# An antibody Fv against a sigma-70 subunit

The starting design is an antibody Fv that sits across the helices and acidic tail in the C-terminal half of its target, RNA polymerase subunit sigma-70 from a Solirubrobacterales bacterium. All structures and binding effects here are computed rather than measured, and they may be mistaken.

Target: MRSTRRVRIVGHGGNLRIRASGDWESEPLEGLREACRIATALDKLTRESVGRARDAGHSWTQIGQALGVTKQAAWQRYSDED

Starting design: VH: EVQLVESGGGLVQPKGSLKLSCAASGFTFSNHKANWVRQAPGKGLEWVARIGTKSRNYVTYYADSVKDRFTISRDDSQSMLYLQMNNLKTEDTAMYYCVRNKFGYWGQGTSVTVSS VL: DIQMTQSPASLSASVGETVTITCRASGNIDSDLAWFQQKQGKSPQLLVYNADNLLDGVPSRFSGSGSGTQYSLKINSLQPEDFGSYYCQHMLRFPRTFGGGTKLEIK

Modelled complex:
Amino acid sequence: MRSTRRVRIVGHGGNLRIRASGDWESEPLEGLREACRIATALDKLTRESVGRARDAGHSWTQIGQALGVTKQAAWQRYSDED
Amino acid sequence: EVQLVESGGGLVQPKGSLKLSCAASGFTFSNHKANWVRQAPGKGLEWVARIGTKSRNYVTYYADSVKDRFTISRDDSQSMLYLQMNNLKTEDTAMYYCVRNKFGYWGQGTSVTVSS
Amino acid sequence: DIQMTQSPASLSASVGETVTITCRASGNIDSDLAWFQQKQGKSPQLLVYNADNLLDGVPSRFSGSGSGTQYSLKINSLQPEDFGSYYCQHMLRFPRTFGGGTKLEIK
Repeated sequence: MRSTRRVRIVGHGGNLRIRASGDWESEPLEGLREACRIATALDKLTRESVGRARDAGHSWTQIGQALGVTKQAAWQRYSDED
Repeated sequence: EVQLVESGGGLVQPKGSLKLSCAASGFTFSNHKANWVRQAPGKGLEWVARIGTKSRNYVTYYADSVKDRFTISRDDSQSMLYLQMNNLKTEDTAMYYCVRNKFGYWGQGTSVTVSS
Repeated sequence: DIQMTQSPASLSASVGETVTITCRASGNIDSDLAWFQQKQGKSPQLLVYNADNLLDGVPSRFSGSGSGTQYSLKINSLQPEDFGSYYCQHMLRFPRTFGGGTKLEIK
């Protein structure tokens, strides 16, 4: 059976909702492709948000706190956004 | 190899205008934010402006000393960075450097002299 | 704006000596600080980022340190090629201001 929906990321007033679709039981590669699309979209959103935070003058310590990681981990992962 | 080559400097009278260019090569210019930094003769370094990438809507930032007189811009299809300088003052006299984000790569500079 | 106060403005030292250059930020910059070397007639070159990370290819006799508002660049066993001007710069917010510079002269 074919998928009738695609994965969507919907933001509303600071809310983020993720809807996933596909026949993951009979089409496991389709499910894997959609999971990859979700992960890619979330990573892009995070990277854009880090870039905006840096432009606004937020330190890597503050960004780490927002992400629930250390300052060093935040820098290592996202320093290209600066 | 990464290269940044500035051009367009010269002698200009006060209140005049000048446009600097920077040709980027050896890397994907459109993926990088870019800066202008200047150095007055015998003086220290002064950051002038930065322009973001397309994904950041080309957002710009300026030093107060040049705000409303200078305009930073880019042409990603030609790998070019620009600085339009209007209403020039003698204190704008400097070597102007094109600098890739994170400041690891600098051009050789182009000299601007604002004098009567 | 965050101002960077760099000292000394000039410094003379002999080959083999150890020198230290300091920068003070007017507010906490969370180690978001770089050091640059500029040799006479040349463009600046990045030496250190994030206060204490040496750029690849920079000799290990250079080291950066500090946190908060106080930062230092140390050059051990000074070599003839080390003379020139040195600048710090913060990268926390705009404007990304530089220190006033230190001219290092070798005797």

Binder residues carry H: or L: for the heavy or light chain, and target residues have no prefix. Numbering runs sequentially along each chain.

The heavy chain brings mostly positive charge: H:R50 and H:R56 pair with helical D55, while H:K33 and H:K102 hold the tail, S79 to D82. The light chain offers L:D32 to R54 and L:D30 to K71, and lays L:Y49 against W75. Each mutant is made from the incumbent, the best design so far, and compared with it.

## Around R54, D55 and the adjoining loop

The first edit is L:L92->Y, in CDR-L3, where the leucine rests against S59. With it, the predicted affinity for the target falls sharply. The mutant has no reliable docked position, so there are no new contacts to read. A long, rigid ring may simply not fit against this loop.

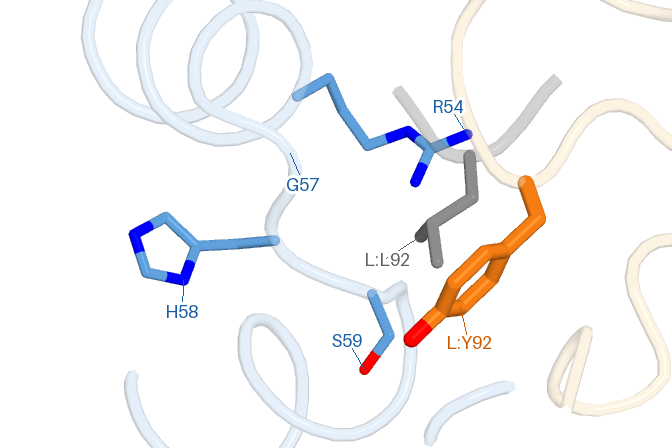
L:L92->Y beside R54, G57, H58 and S59, with the old side chain gray, the new one orange and target residues blue. Only one of the repeated predictions is pictured each time, with dashes for its possible hydrogen bonds; only those that persist from model to model count as bonds in the text.

The next mutant combines H:R56->S, L:M91->W and L:L92->D. The CDR-H2 arginine lies along G51 and R52 and pairs with D55, the methionine hydrogen-bonds to R54 through its backbone, and the leucine meets S59. Against the incumbent, the prediction is much weaker binding. Again no placement is trustworthy. Serine cannot keep the salt bridge, tryptophan adds bulk and aspartate replaces a nonpolar surface with charge; any of these could be responsible.

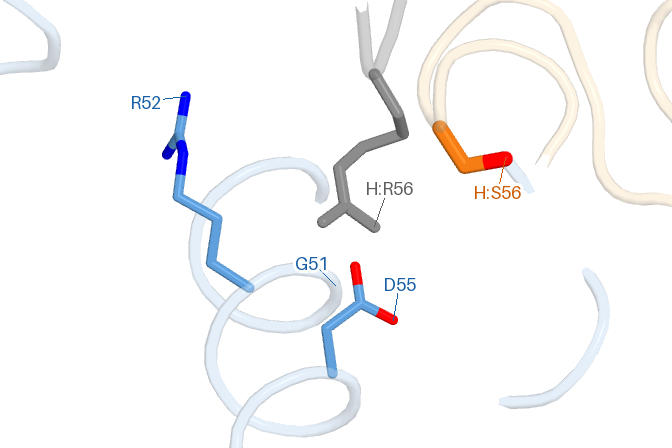
H:R56->S with target residues G51, R52 and D55.

L:D32->Y changes a CDR-L1 aspartate that forms a salt bridge with R54 but sits close to the like charge of D82. This variant is probably a far weaker binder than the incumbent. Its docking is too uncertain to interpret. I suspect that losing the partner for R54, or crowding the site with a ring, outweighs any relief of repulsion.

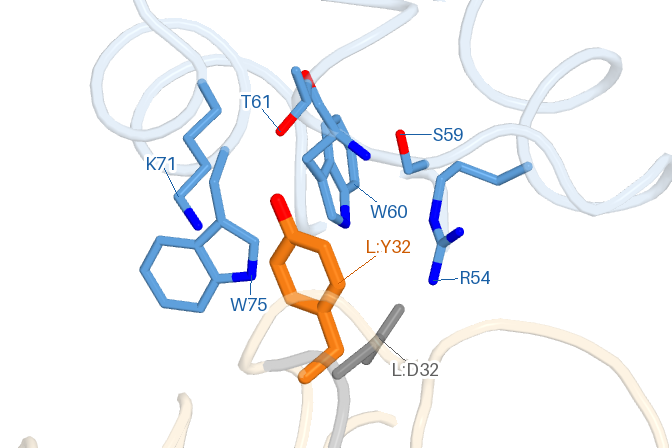
L:D32->Y among R54, S59, W60, T61, K71 and W75.

## The rim from G57 to W75

Now come L:D30->E, L:Y49->L and L:R93->N together. The aspartate leans on S59, hydrogen-bonds to T61 and pairs with K71; the framework tyrosine lies against W75; the arginine only grazes G57. With these in place, modelled binding falls. L:E30 hydrogen-bonds to S59 and T61 but loses K71, while L:L49 still meets W75 and L:N93 remains peripheral. The longer acid may be poorly positioned, or leucine may be a poor substitute for the ring.

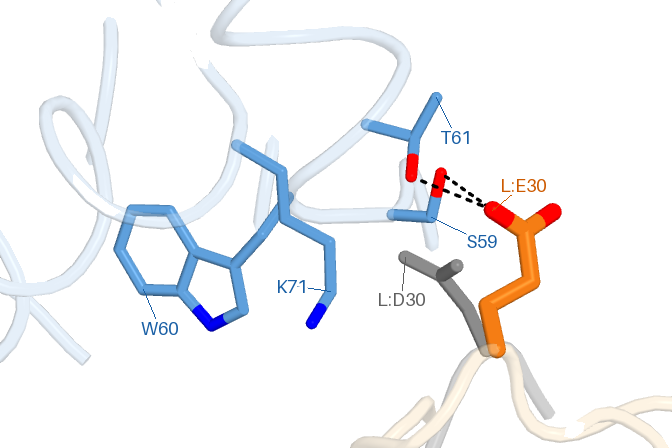
L:D30->E with S59, W60, T61 and K71.

Another mutant joins H:K33->N, H:R56->W and L:D30->S. The CDR-H1 lysine hydrogen-bonds to the E81 backbone and touches D82, while the other two residues pair with D55 and K71, respectively. With these edits, computed affinity drops steeply. No dependable complex emerges. Stripping complementary charges from separate patches is a plausible cause, though the edits cannot be judged individually.

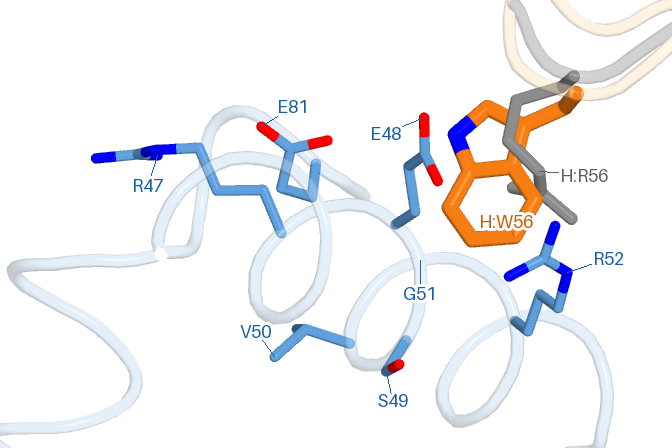
H:R56->W, with the mutant laid onto the earlier design's pose, near target residues R47 to R52 and E81.

L:M91->R alters the CDR-L3 residue whose main chain hydrogen-bonds to R54. Compared with the incumbent, predicted binding is about equivalent. The arginine keeps that bond, which probably explains the tolerance, since a backbone contact needs no particular side chain. That does not establish that the earlier tryptophan would fit.

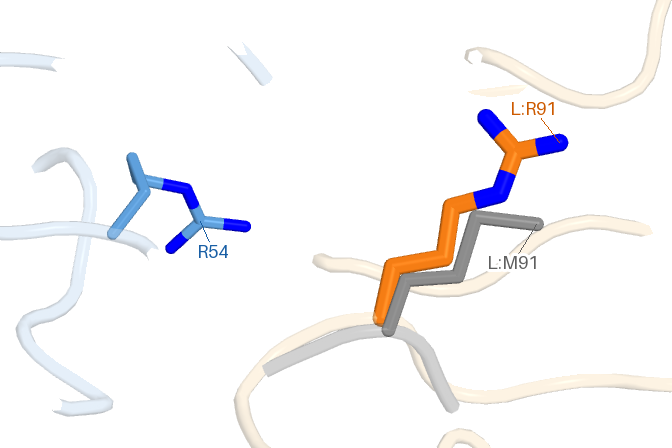
L:M91->R beside target residue R54.

## The acidic tail and K71

H:K33->H replaces the lysine at E81 and D82 on its own. The variant is probably about as good a binder as the incumbent. Histidine preserves both the hydrogen bond to the E81 backbone and the contact with D82. In this pose, a hydrogen-bond donor with enough reach seems to suffice without a full positive charge.

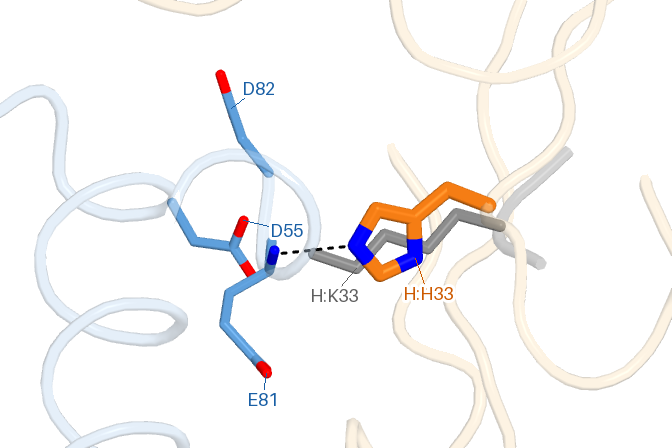
H:K33->H with D55, E81 and D82.

H:K102->N shortens a CDR-H3 lysine that rests on S79, hydrogen-bonds to its backbone and forms a salt bridge with D80. With asparagine in place, predicted binding rises, and this mutant becomes the incumbent. H:N102 only brushes W75, S79 and D82, but the pose shifts: H:H32 comes against D80, and H:R50 trades D55 for D82. The local contacts do not explain the gain. Perhaps the smaller side chain lets the whole Fv settle more comfortably.

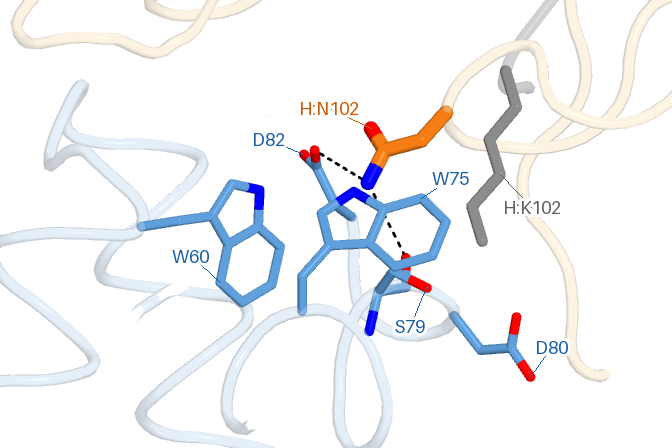
H:K102->N among W60, W75, S79, D80 and D82.

On this new background, L:S31->E replaces a CDR-L1 serine that scarcely reaches T61. The expected affinity stays about where it was. Glutamate makes a salt bridge with K71, and the L:N50 backbone also picks up that lysine. The charges suit each other, but the cost of desolvating and ordering flexible side chains may cancel the benefit.

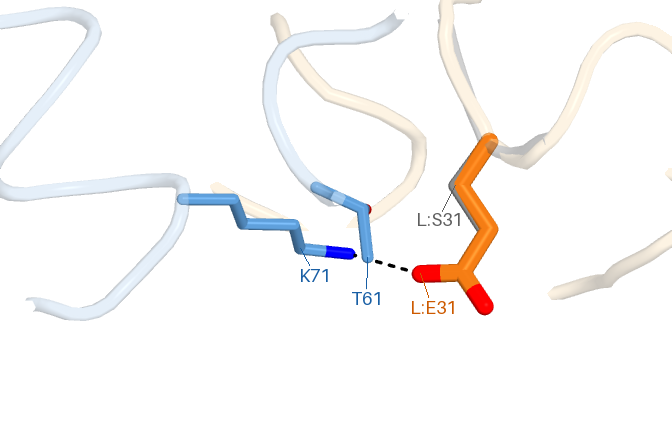
L:S31->E with T61 and K71.

H:N101->S changes the CDR-H3 asparagine lying against D80. Relative to the incumbent, the computed result is roughly equivalent. Serine hydrogen-bonds to the D80 backbone, H:R50 regains D55, and H:N102 settles against W75. Either small polar residue appears able to serve this stretch of tail.

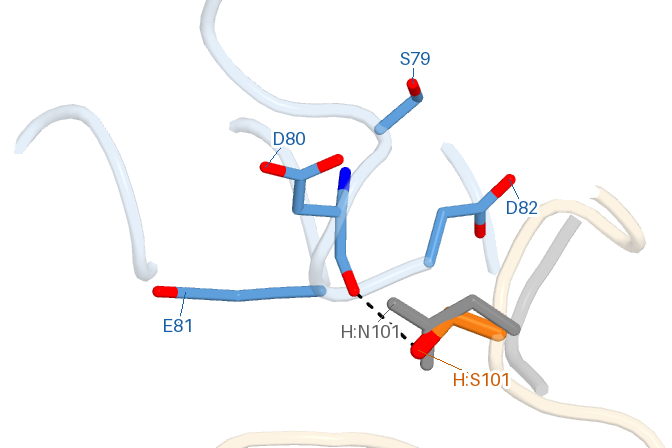
H:N101->S beside S79, D80, E81 and D82.

H:N31->S edits a CDR-H1 residue that makes only a glancing contact with D80. This variant probably binds about as well as the incumbent. Serine has no persistent contact with the target, and presumably there was little to lose.

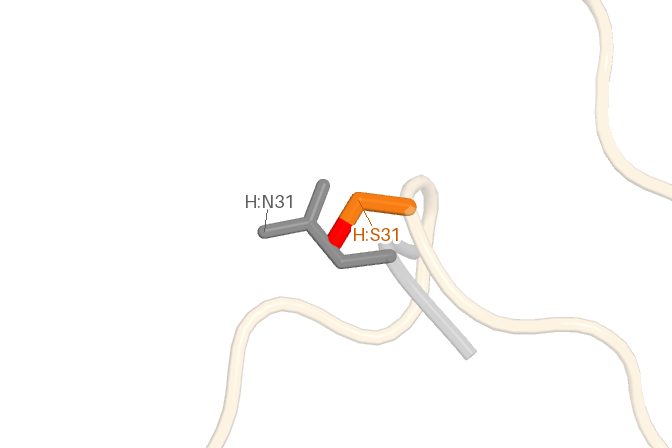
H:N31->S, with no target residue close enough to be drawn.

## The helical faces at D55, W75 and R54

H:N31->D, H:R56->Y and L:D30->A arrive together. In the incumbent, the asparagine skims D80, the arginine pairs with D55 while sitting near the like charge of R52, and the aspartate hydrogen-bonds to S59. With these edits in place, predicted binding falls. H:Y56 covers G51, R52 and D82 and hydrogen-bonds to the E48 backbone, but cannot replace the salt bridge. L:A30 loses the bond to S59, H:D31 puts negative charge near E81 and D82, and H:K33 and H:R50 lose polar contacts with the tail. Each is a plausible cost.

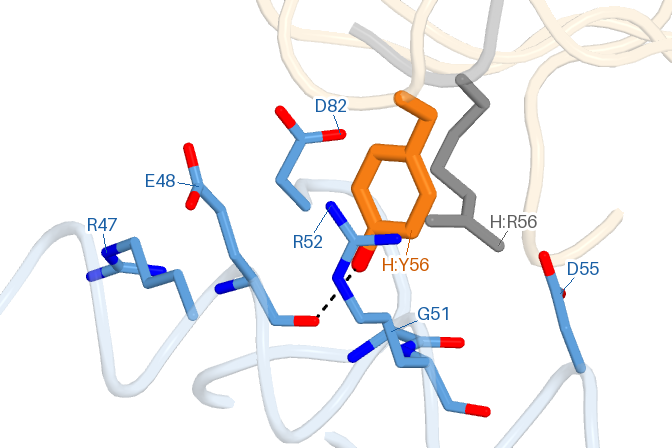
H:R56->Y with R47, E48, G51, R52, D55 and D82.

L:Y49->W enlarges the framework tyrosine, which in the current pose lies against Q72 and W75 and hydrogen-bonds to Q72 and Q76. Modelled affinity falls a long way. Tryptophan still touches Q72 and W75 but makes neither hydrogen bond, and L:D32 and L:N50 lose contacts at S59, W60 and K71. The hydroxyl probably matters, and the larger ring may also displace its neighbours. The earlier leucine lacked that hydroxyl too, although it came with other edits and before the pose shifted.

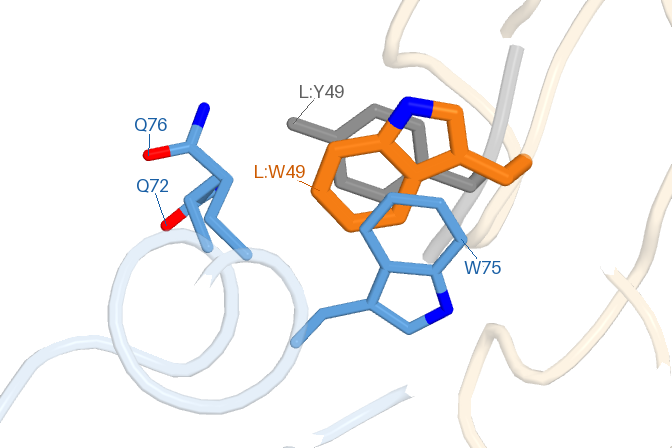
L:Y49->W against Q72, W75 and Q76.

The next combination is H:R56->D, L:D32->T and L:N53->Y. The arginine pairs with D55; the aspartate pairs with R54, touches S59 and hydrogen-bonds to the W60 backbone; the CDR-L2 asparagine rests on Q72. Against the incumbent, this is predicted to be far weaker. No binding geometry is convincing. An acid facing D55 and the loss of the partner for R54 are both likely liabilities, but neither can be separated from the added tyrosine.

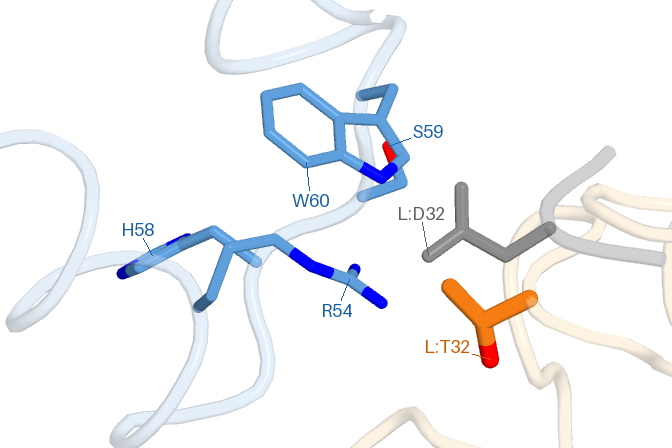
L:D32->T with R54, H58, S59 and W60.

## CDR-H1, CDR-H3 and CDR-L1

H:H32->Y, H:G104->T and L:S31->D span these loops. The histidine lies against D80, the glycine has no lasting target contact, and the serine just reaches T61. This variant is probably a stronger binder than the incumbent, and it takes over with all its edits. H:Y32 extends across D80 and E81 and hydrogen-bonds to E81, H:T104 grazes W75, and L:D31 pairs with K71. H:R50 also swaps its salt bridge from D82 back to D55. No edit can take sole credit, and the earlier L:E31 reached K71 without a predicted gain.

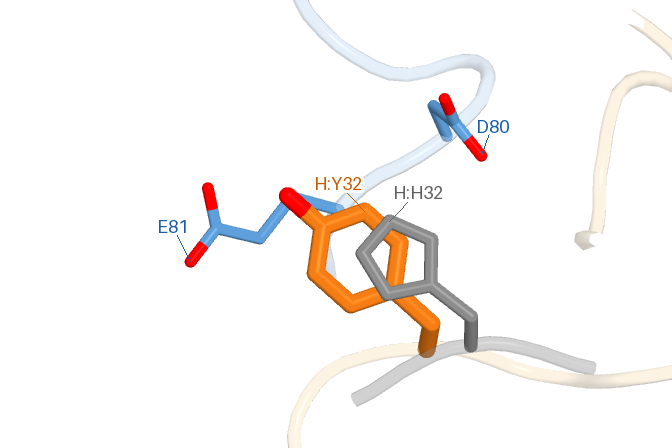
H:H32->Y beside D80 and E81.

H:N31->S, H:Y32->H and H:N101->S revisit the tail. H:N31 now hydrogen-bonds to E81 and, backbone to backbone, to D82; H:Y32 covers D80 and E81; H:N101 bonds to the S79 and D80 backbones. With these edits in place, computed binding stays about level, and the incumbent is retained. H:S31 nearly loses touch with E81, but H:H32 hydrogen-bonds to D80, H:S101 keeps the D80 backbone bond, and new salt bridges join H:K33 to D55 and H:R50 to D82. The tail seems to accept alternative polar networks, so the tyrosine may not be essential.

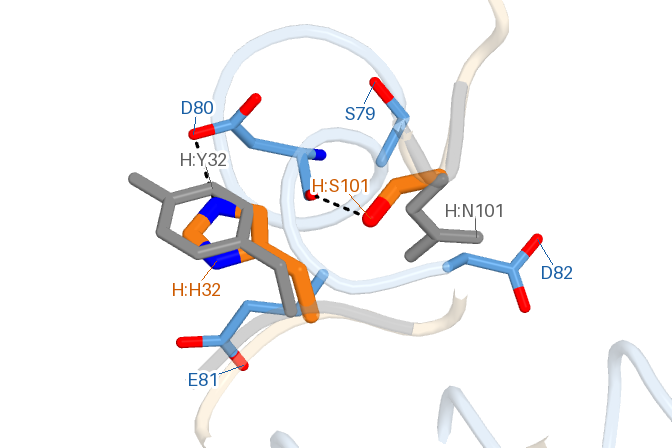
H:N101->S and H:Y32->H with S79, D80, E81 and D82.

## The complete interface

The best design overall carries H:K102->N, H:H32->Y, H:G104->T and L:S31->D. It is predicted to bind far better than the starting Fv, with moderate confidence in the modelled interface.

Final design: VH: EVQLVESGGGLVQPKGSLKLSCAASGFTFSNYKANWVRQAPGKGLEWVARIGTKSRNYVTYYADSVKDRFTISRDDSQSMLYLQMNNLKTEDTAMYYCVRNNFTYWGQGTSVTVSS VL: DIQMTQSPASLSASVGETVTITCRASGNIDDDLAWFQQKQGKSPQLLVYNADNLLDGVPSRFSGSGSGTQYSLKINSLQPEDFGSYYCQHMLRFPRTFGGGTKLEIK

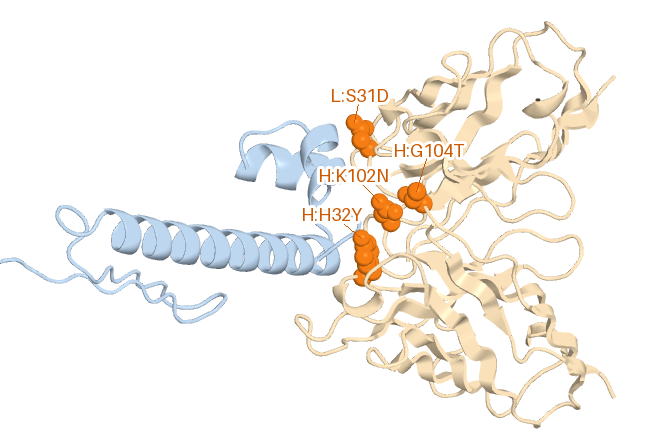
The whole final complex, with the target pale blue, the binder pale orange and side chains that differ from the start as orange spheres.

## What this target wants

The predictions favor matching charges on the helices: arginines at H:50 and H:56 for D55, aspartate at L:32 for R54, and acids at L:31 and L:52 facing K71. The evidence for H:R56 is indirect, since it was only replaced alongside other edits, and those for H:R50 and L:D52 rest on contacts alone.

At Q72, W75 and Q76, they favor tyrosine at L:49, which offers both a ring and a hydroxyl, with L:L46 and L:L55 flanking W75. The G57 to S59 loop suits leucine at L:92 and a hydrogen-bonding aspartate at L:30.

The acidic tail is more accommodating. H:K33 and H:R100 supply its countercharge in the final model, while neutral polar residues at H:31, H:32 and H:101 provide interchangeable hydrogen-bond networks. At H:102, asparagine is favored over lysine despite the lost salt bridge.

The predictions argue against tyrosine at L:32 or L:92, tryptophan at L:49, and combinations that remove the charged partners of R54 and D55. They also give little reason to expect that an extra salt bridge alone will strengthen binding.